Mutations of a nanobody directed at a DUF4258 domain-containing protein

The site on this target, a DUF4258 domain-containing protein from Alphaproteobacteria, posed a problem of mixed chemistry. Aromatic and aliphatic side chains on short helices and loops lay beside hydroxyl groups and charges, so a binder had to cover nonpolar surface without stranding polar groups. All structures and binding effects reported here were computed, not measured.

Target sequence: MKPIVFAPQAPFKIAQRRLWSTWVERCVRQPDWIENDPTDPTVERRFAVIPEHDARVLRVAVRETEREFFVISAFFDRGARKRHAAKHL

Starting nanobody: QVQLVESGGGLVQAGDSLRLSCAASGRTDGIVMMGWFRQAPGKERERVASIVWSDRGKDYADSVKGRFTISRDNAKRTLYLQMNTLKPEDTAVYYCAAEGITLREYWGQGTQVTVSS

A model of the two together, with the target as the first chain:
Amino acid sequence: MKPIVFAPQAPFKIAQRRLWSTWVERCVRQPDWIENDPTDPTVERRFAVIPEHDARVLRVAVRETEREFFVISAFFDRGARKRHAAKHL
Amino acid sequence: QVQLVESGGGLVQAGDSLRLSCAASGRTDGIVMMGWFRQAPGKERERVASIVWSDRGKDYADSVKGRFTISRDNAKRTLYLQMNTLKPEDTAVYYCAAEGITLREYWGQGTQVTVSS
Repeated sequence: MKPIVFAPQAPFKIAQRRLWSTWVERCVRQPDWIENDPTDPTVERRFAVIPEHDARVLRVAVRETEREFFVISAFFDRGARKRHAAKHL
Repeated sequence: QVQLVESGGGLVQAGDSLRLSCAASGRTDGIVMMGWFRQAPGKERERVASIVWSDRGKDYADSVKGRFTISRDNAKRTLYLQMNTLKPEDTAVYYCAAEGITLREYWGQGTQVTVSS
């Protein structure tokens, strides 16, 4: 499997945001849906519902290369479910 | 590299209190967050509470706020969950979990809590 790479301070940022790293990995590898980043064509926003956290939607911004997934940001996105549903009515 | 062992589960009546303990051993100096999850039969595992290593970033599921308190004893390398005013809905296997600085997750084997009405 292609490795997932984080910045050196990522474990502290992940903990501060109440994220477990396996949730971030799940979102990167098995997203429920993907959007292109509107400002950077090399970046995708990957989304996954996290059942363990009240079924909230985790958003992970990732840059994929041939060698790795580089995680840029991760957080729970309160509006993601509604935005996704609106696009697929 | 990190072993987590839960204890303190059991059978109690609604309204009772229990305190769960999670003893951490091995290379525990790299832990950045610990927490409790629970899973009832036929249900998905759910977050109960978490605490950032500095004891400042406590987090609780809405269903347990005001009843459960997460804490830790750094000297003993032990995580606690004080569960007050227990309800039958709290019946589950409770798991201790830790997030390491290397982004590895460690899990205990769980302890059963059963709350009868």

Numbering ran sequentially along each chain and followed no antibody scheme. In the starting model, the nanobody's CDR1, CDR3 and framework F37 covered the target's surface from F6 to W23, while framework R47 met the target's E52, H53 and D54. Every mutation was in the binder, and each candidate was made from and compared with the incumbent, the best design up to that point.

1. V32L altered a CDR1 valine that rested against the target's F12 and A15. Computationally, the binder carrying it compared favorably with the starting design, and it became the incumbent. L32 contacted the target's P11 and F12. The longer side chain probably reached further across this nonpolar helix face.

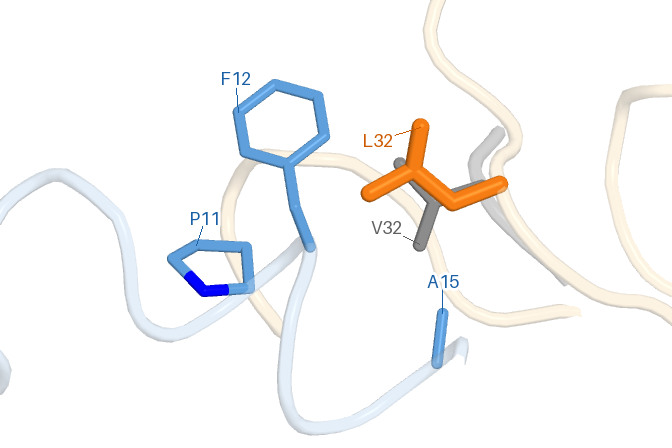
V32L beside target P11, F12 and A15, with the old side chain in gray, the new one in orange and target residues in blue. In every panel, a dashed line is a polar contact in that particular model; the text follows the consensus of the predictions, so the two can differ.

2. I101L changed a CDR3 residue that lay against the target's F12. If this mutation were made, binding would probably be little affected, and the incumbent was retained. Leucine made the same contact, suggesting that the aromatic ring accepted either branching pattern.

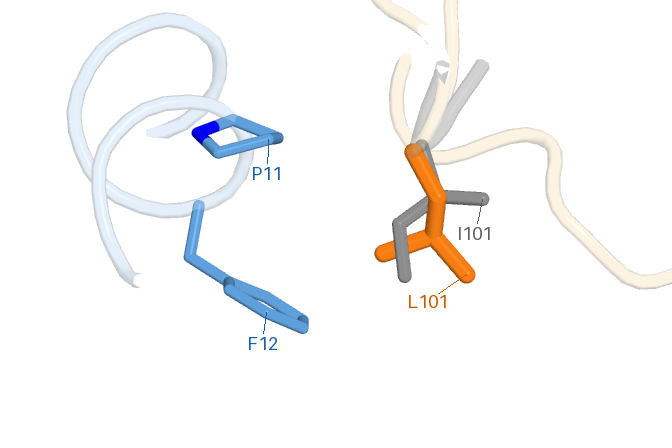
I101L with target P11 and F12.

3. L103M replaced a CDR3 leucine that sat among the target's F6, P11 and I14 and touched S21, to which its backbone was hydrogen-bonded. This candidate outperformed the incumbent in predicted binding and succeeded it. Methionine kept all these partners, and the backbone of binder G57 gained a hydrogen bond to target R18. A flexible, unbranched chain may have fitted the hydrophobic cluster better, although the unchanged local contacts did not establish this.

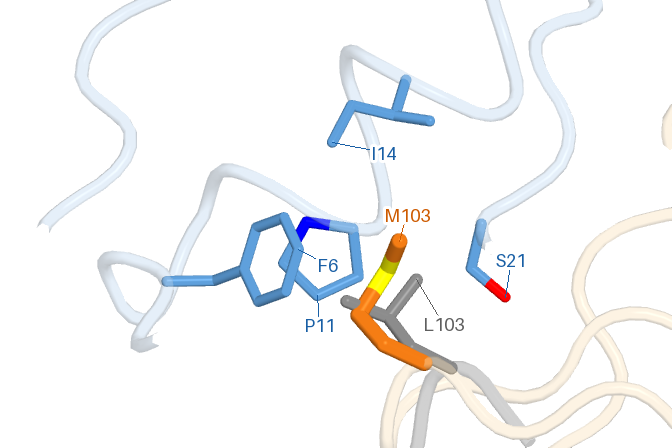
L103M with target F6, P11, I14 and S21.

4. D29S+K58T combined mutations at a CDR1 aspartate with no persistent target contact and a CDR2 lysine that grazed the target's R18. Following these mutations, the modelled complex was about equally stable, and neither was kept. S29 remained off the interface and T58 only brushed R18, so removing these charges apparently mattered little.

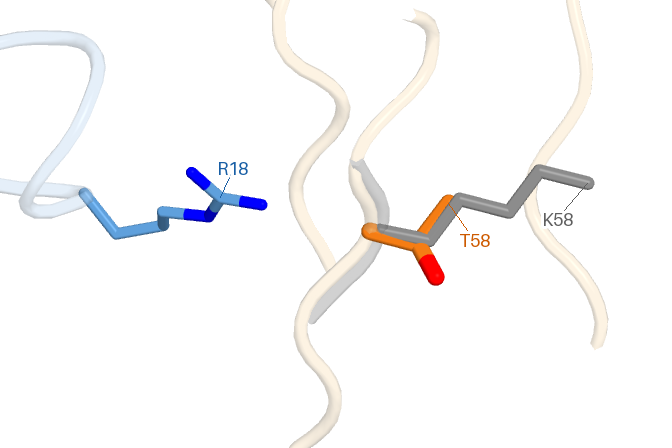
K58T with target R18.

5. K58T was then tested alone, again replacing the lysine at the fringe of target R18. Computationally, this binder bound comparably to the incumbent, which stayed in place. The threonine's contact was equally marginal. This made it unlikely that the preceding candidate had concealed two opposing effects.

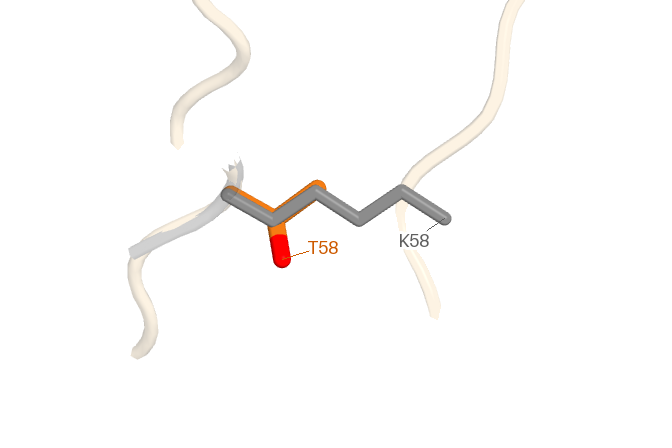
K58T, with no target residue near enough to be drawn.

6. G57S+K58T+E105D changed CDR2 and CDR3 together. G57 had bonded to target R18 through its backbone, K58 had grazed R18, and E105 had lain against target W20 and T22, hydrogen-bonding to S21 and T22. With these mutations, binding would probably be improved, and all three were carried forward. S57 hydrogen-bonded to R18, while T58 stayed peripheral. D105 packed against W20 and S21 and added hydrogen bonds to S21, whose side chain binder E99 released. The shorter carboxylate may have suited the start of this target helix, where backbone amides and hydroxyls offer donors. Since K58T alone had been neutral, G57S or E105D probably contributed, but neither was isolated.

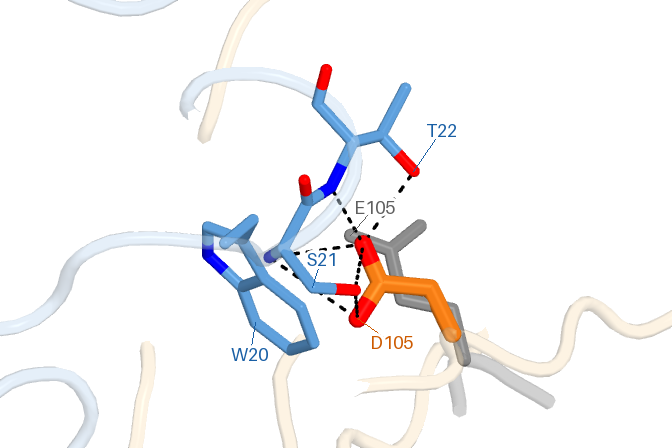
E105D with target W20, S21 and T22.

7. M33V shortened a CDR1 methionine that contacted the target's A15, R18 and W20. The candidate fell far below the incumbent in predicted binding and was discarded. No reliable bound arrangement emerged, so new contacts could not be assigned. A short, β-branched valine probably could not fill the space beside the tryptophan.

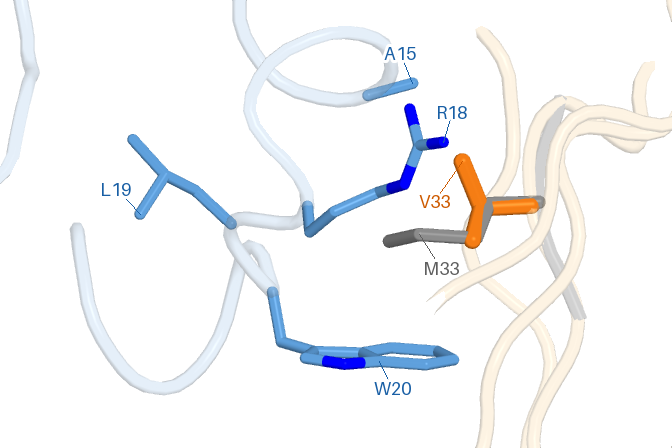
M33V, superimposed on the earlier design's pose, with target A15, R18, L19 and W20.

8. S50R exchanged a small CDR2 residue, lightly touching the target's R18 and W20, for a long cationic one. Following this mutation, the complex was predicted to be much less stable, and the incumbent stood. The binder could not be placed with confidence. Arginine may have crowded this part of the interface while bringing a positive charge close to R18.

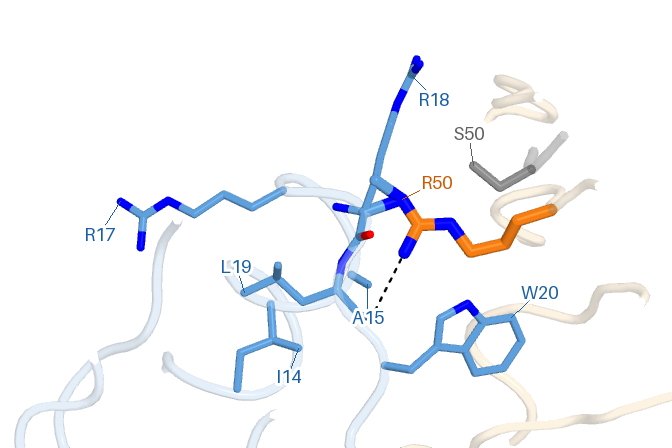
S50R with the target segment from I14 to W20, including R18.

9. D55N neutralized a CDR2 aspartate that only skimmed the target's Q16. Computationally, this binder compared unfavorably with the incumbent and was set aside. N55 had no lasting contact. Elsewhere, binder M33 left target A15, and binder D105 lost its packing on target W20 and its bond to the S21 backbone amide, while binder E99 regained S21. The local contact did not explain these shifts, though the negative charge may have helped near an arginine-rich stretch of the target.

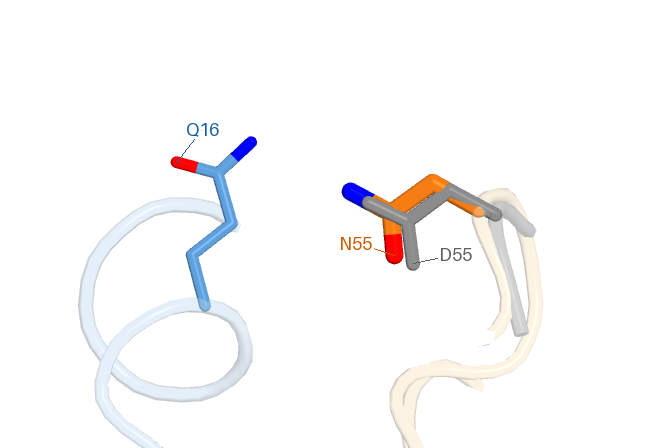
D55N with target Q16.

10. S50R+S57Y enlarged two CDR2 serines, the first lightly touching target R18 and W20 and the second hydrogen-bonded to R18. If these mutations were made, binding would probably be severely compromised, so neither was adopted. Again no dependable pose was obtained. S50R alone had done the same, which left the effect of the tyrosine unknown.

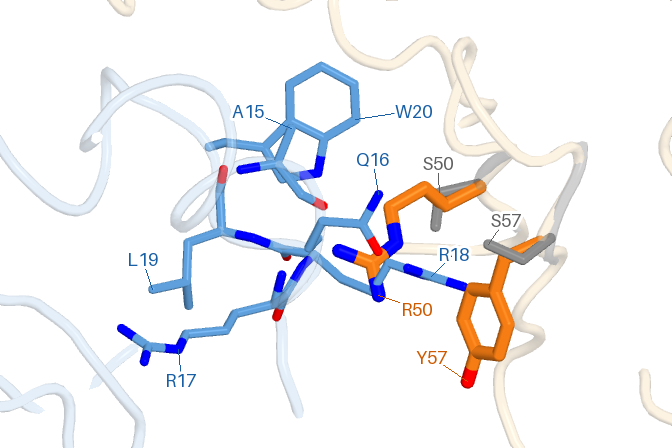
S50R+S57Y, superimposed on the earlier design's pose, with the target segment from A15 to W20.

11. W53A+E99L replaced a CDR2 tryptophan without steady target contact and a CDR3 glutamate that lay on target W20 and bonded to the S21 backbone. This candidate surpassed the incumbent in predicted binding and took its place. A53 also made no contact, whereas L99 packed against the target's A15, W20 and S21, and binder M33 lost A15. Leucine plausibly covered this largely nonpolar patch without the cost of burying a carboxylate, while binder D105 still served S21. The contacts pointed to E99L, but an indirect effect of W53A could not be excluded.

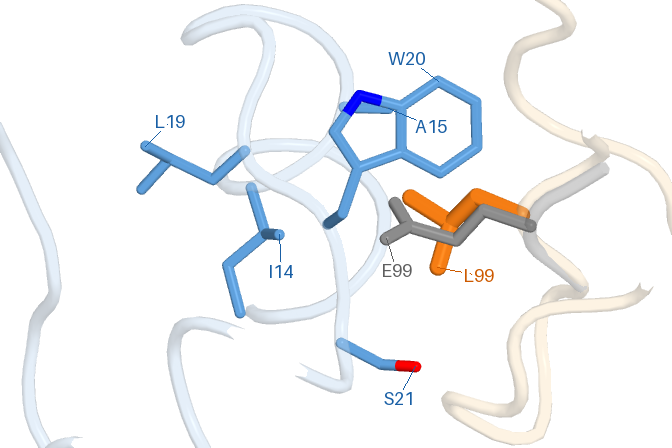
E99L with target I14, A15, L19, W20 and S21.

12. L32F+V52P+R104K touched all three CDRs. L32 had covered the target's P11, F12 and A15, V52 had rested on target R18, and R104 had grazed target S21. Following these mutations, the modelled complex was far less stable, and the candidate was dropped. P52 and K104 kept their predecessors' contacts, but F32 lost target F12, as did binder I101. The larger ring may have disturbed packing around F12, or proline may have strained CDR2; the two could not be separated.

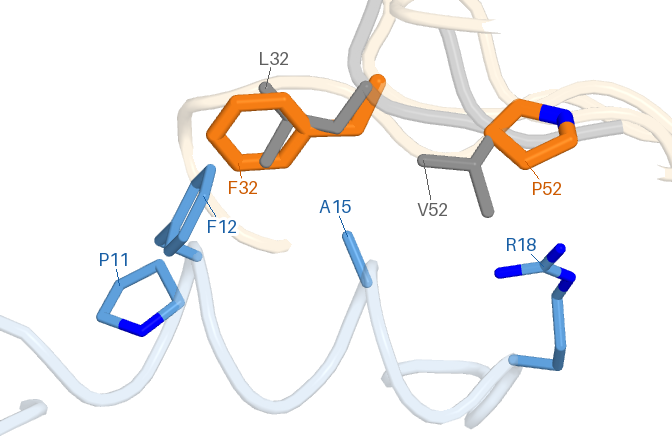
L32F+V52P with target P11, F12, A15 and R18.

13. S57D+D105S altered the serine bonded to target R18 and the aspartate that packed on target W20 and S21 and bonded to S21 and T22. Computationally, this binder bound less well than the incumbent and was not kept. D57 formed a salt bridge with R18, but S105 retained only hydrogen bonding to S21. The new ion pair probably failed to repay the loss of the carboxylate's network, although neither mutation was tested alone.

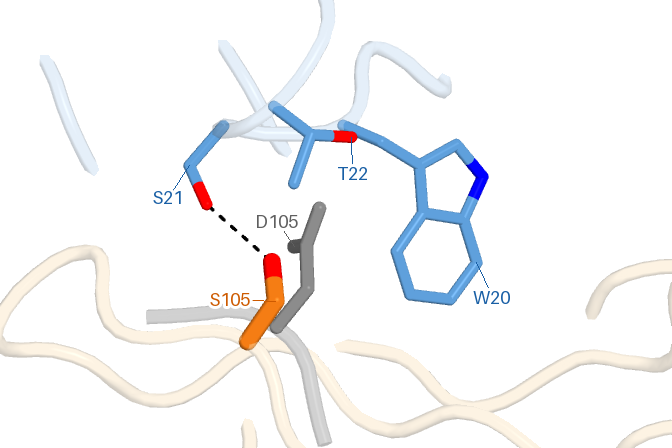
D105S with target W20, S21 and T22.

14. G35D+V52S+M103N introduced polar groups at three places. G35 in CDR1 had just reached target W20, V52 had lain on target R18, and M103 had contacted the target's F6, P11, I14 and S21. With these mutations, binding would probably be greatly weakened, and the incumbent remained. The model gave no trustworthy placement. A charge beside the tryptophan and an amide in the hydrophobic cluster were both plausible causes, and serine may also have given up packing on R18.

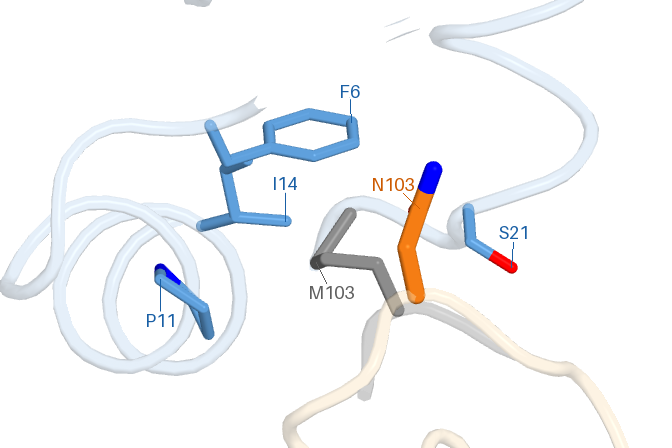
M103N, superimposed on the earlier design's pose, with target F6, P11, I14 and S21.

15. S50R+T58V+I101L changed a serine grazing target R18, a threonine whose backbone by then bonded to R18, and the isoleucine on target F12. The candidate greatly underperformed the incumbent in predicted binding and was rejected. R50 packed on the target's R18 and W20 and hydrogen-bonded to the R18 backbone and H53. However, V58 lost the backbone bond and binder D59 lost its contact with R18, while L101 kept F12. Given the earlier single mutations, S50R was the likeliest cause, its new contacts apparently coming at the expense of its neighbors' fit.

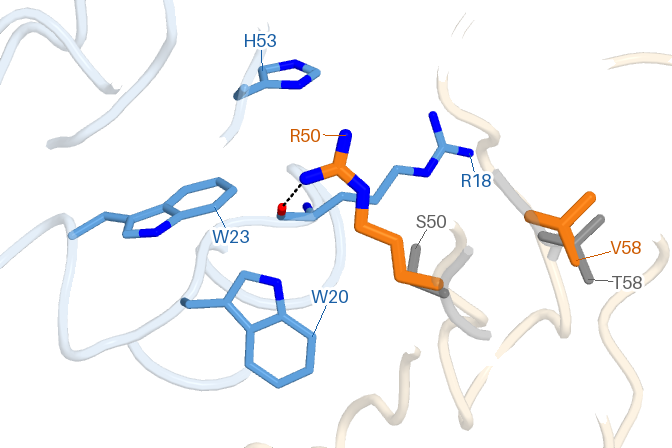
S50R+T58V with target R18, W20, W23 and H53.

16. T58Q+L99N replaced the threonine backbone-bonded to target R18 and the leucine covering target A15, W20 and S21. Following these mutations, the complex was predicted to be less stable, and the incumbent was unchanged. Q58 only brushed R18. N99 kept W20 and hydrogen-bonded to S21 but no longer packed on A15 or S21. This was consistent with a preference for nonpolar bulk at position 99, though the lost bond at position 58 may have contributed.

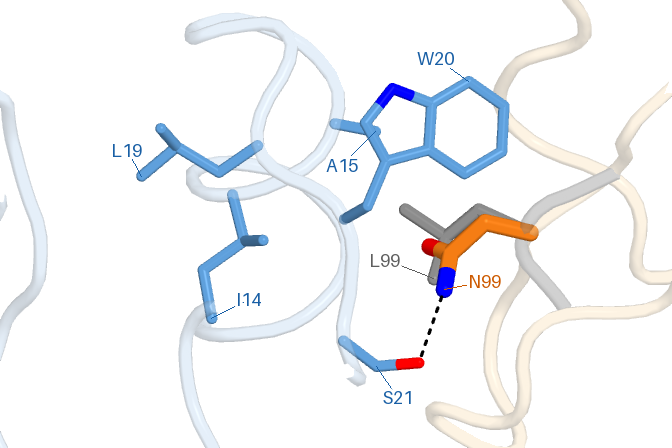
L99N with target I14, A15, L19, W20 and S21.

17. D59Y exchanged a CDR2 aspartate that lay against the target's R18. Computationally, this binder compared very unfavorably with the incumbent and was not adopted. Y59 left R18 to pack on and hydrogen-bond with target H53. Binder R47 gained contacts with the target's R18 backbone and W23 but lost its salt bridge to target D54. The bulky ring probably displaced R47, and the mutation also removed a negative charge beside R18.

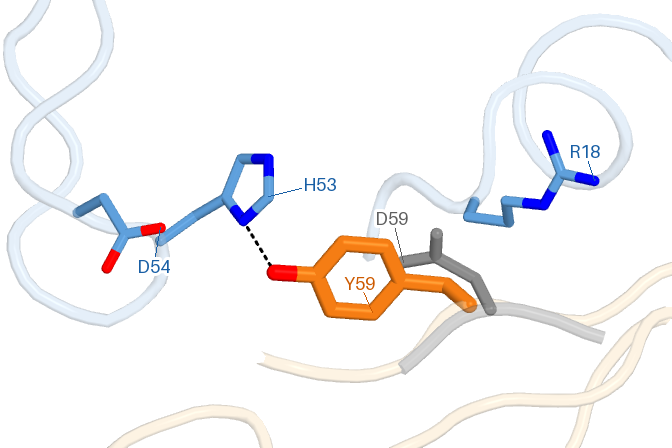
D59Y with target R18, H53 and D54.

The best design overall was the incumbent established by candidate 11, carrying V32L+W53A+G57S+K58T+E99L+L103M+E105D. It was predicted to bind far better than the starting nanobody, with a confidently modelled interface.

Final nanobody: QVQLVESGGGLVQAGDSLRLSCAASGRTDGILMMGWFRQAPGKERERVASIVASDRSTDYADSVKGRFTISRDNAKRTLYLQMNTLKPEDTAVYYCAALGITMRDYWGQGTQVTVSS

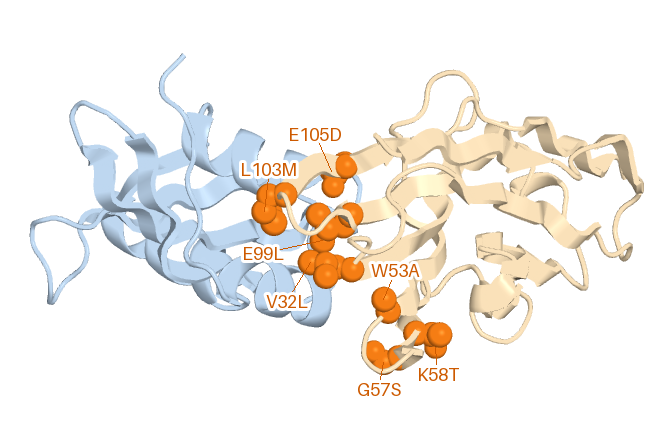
The whole final complex, with the target in pale blue, the binder in pale orange and side chains that differ from the start as orange spheres.

For this target, the predictions favored aliphatic side chains over the nonpolar surface. Binder L32 covered target P11, F12 and A15, isoleucine or leucine at 101 met F12, and M103 filled the cluster of F6, P11 and I14. Target W20 was enclosed by binder M33, F37, A97 and L99, with length apparently needed at 33 and nonpolar character preferred at 99.

At the polar margins, the predictions favored a carboxylate at binder position 105 against target S21 and T22, and compact CDR2 residues (S50, V52, S57, T58 and D59) around target R18. They also favored keeping binder D55 and the salt bridge from binder R47 to target D54. The clearest mutations to avoid were M33V, S50R and D59Y, followed by D55N. Phenylalanine at 32, proline at 52 and polar replacements at 35, 52, 99 and 103 fared poorly only in combinations and so remained suspects. New hydrogen bonds or salt bridges brought no predicted benefit in candidates that also disrupted the packing around R18 and W20.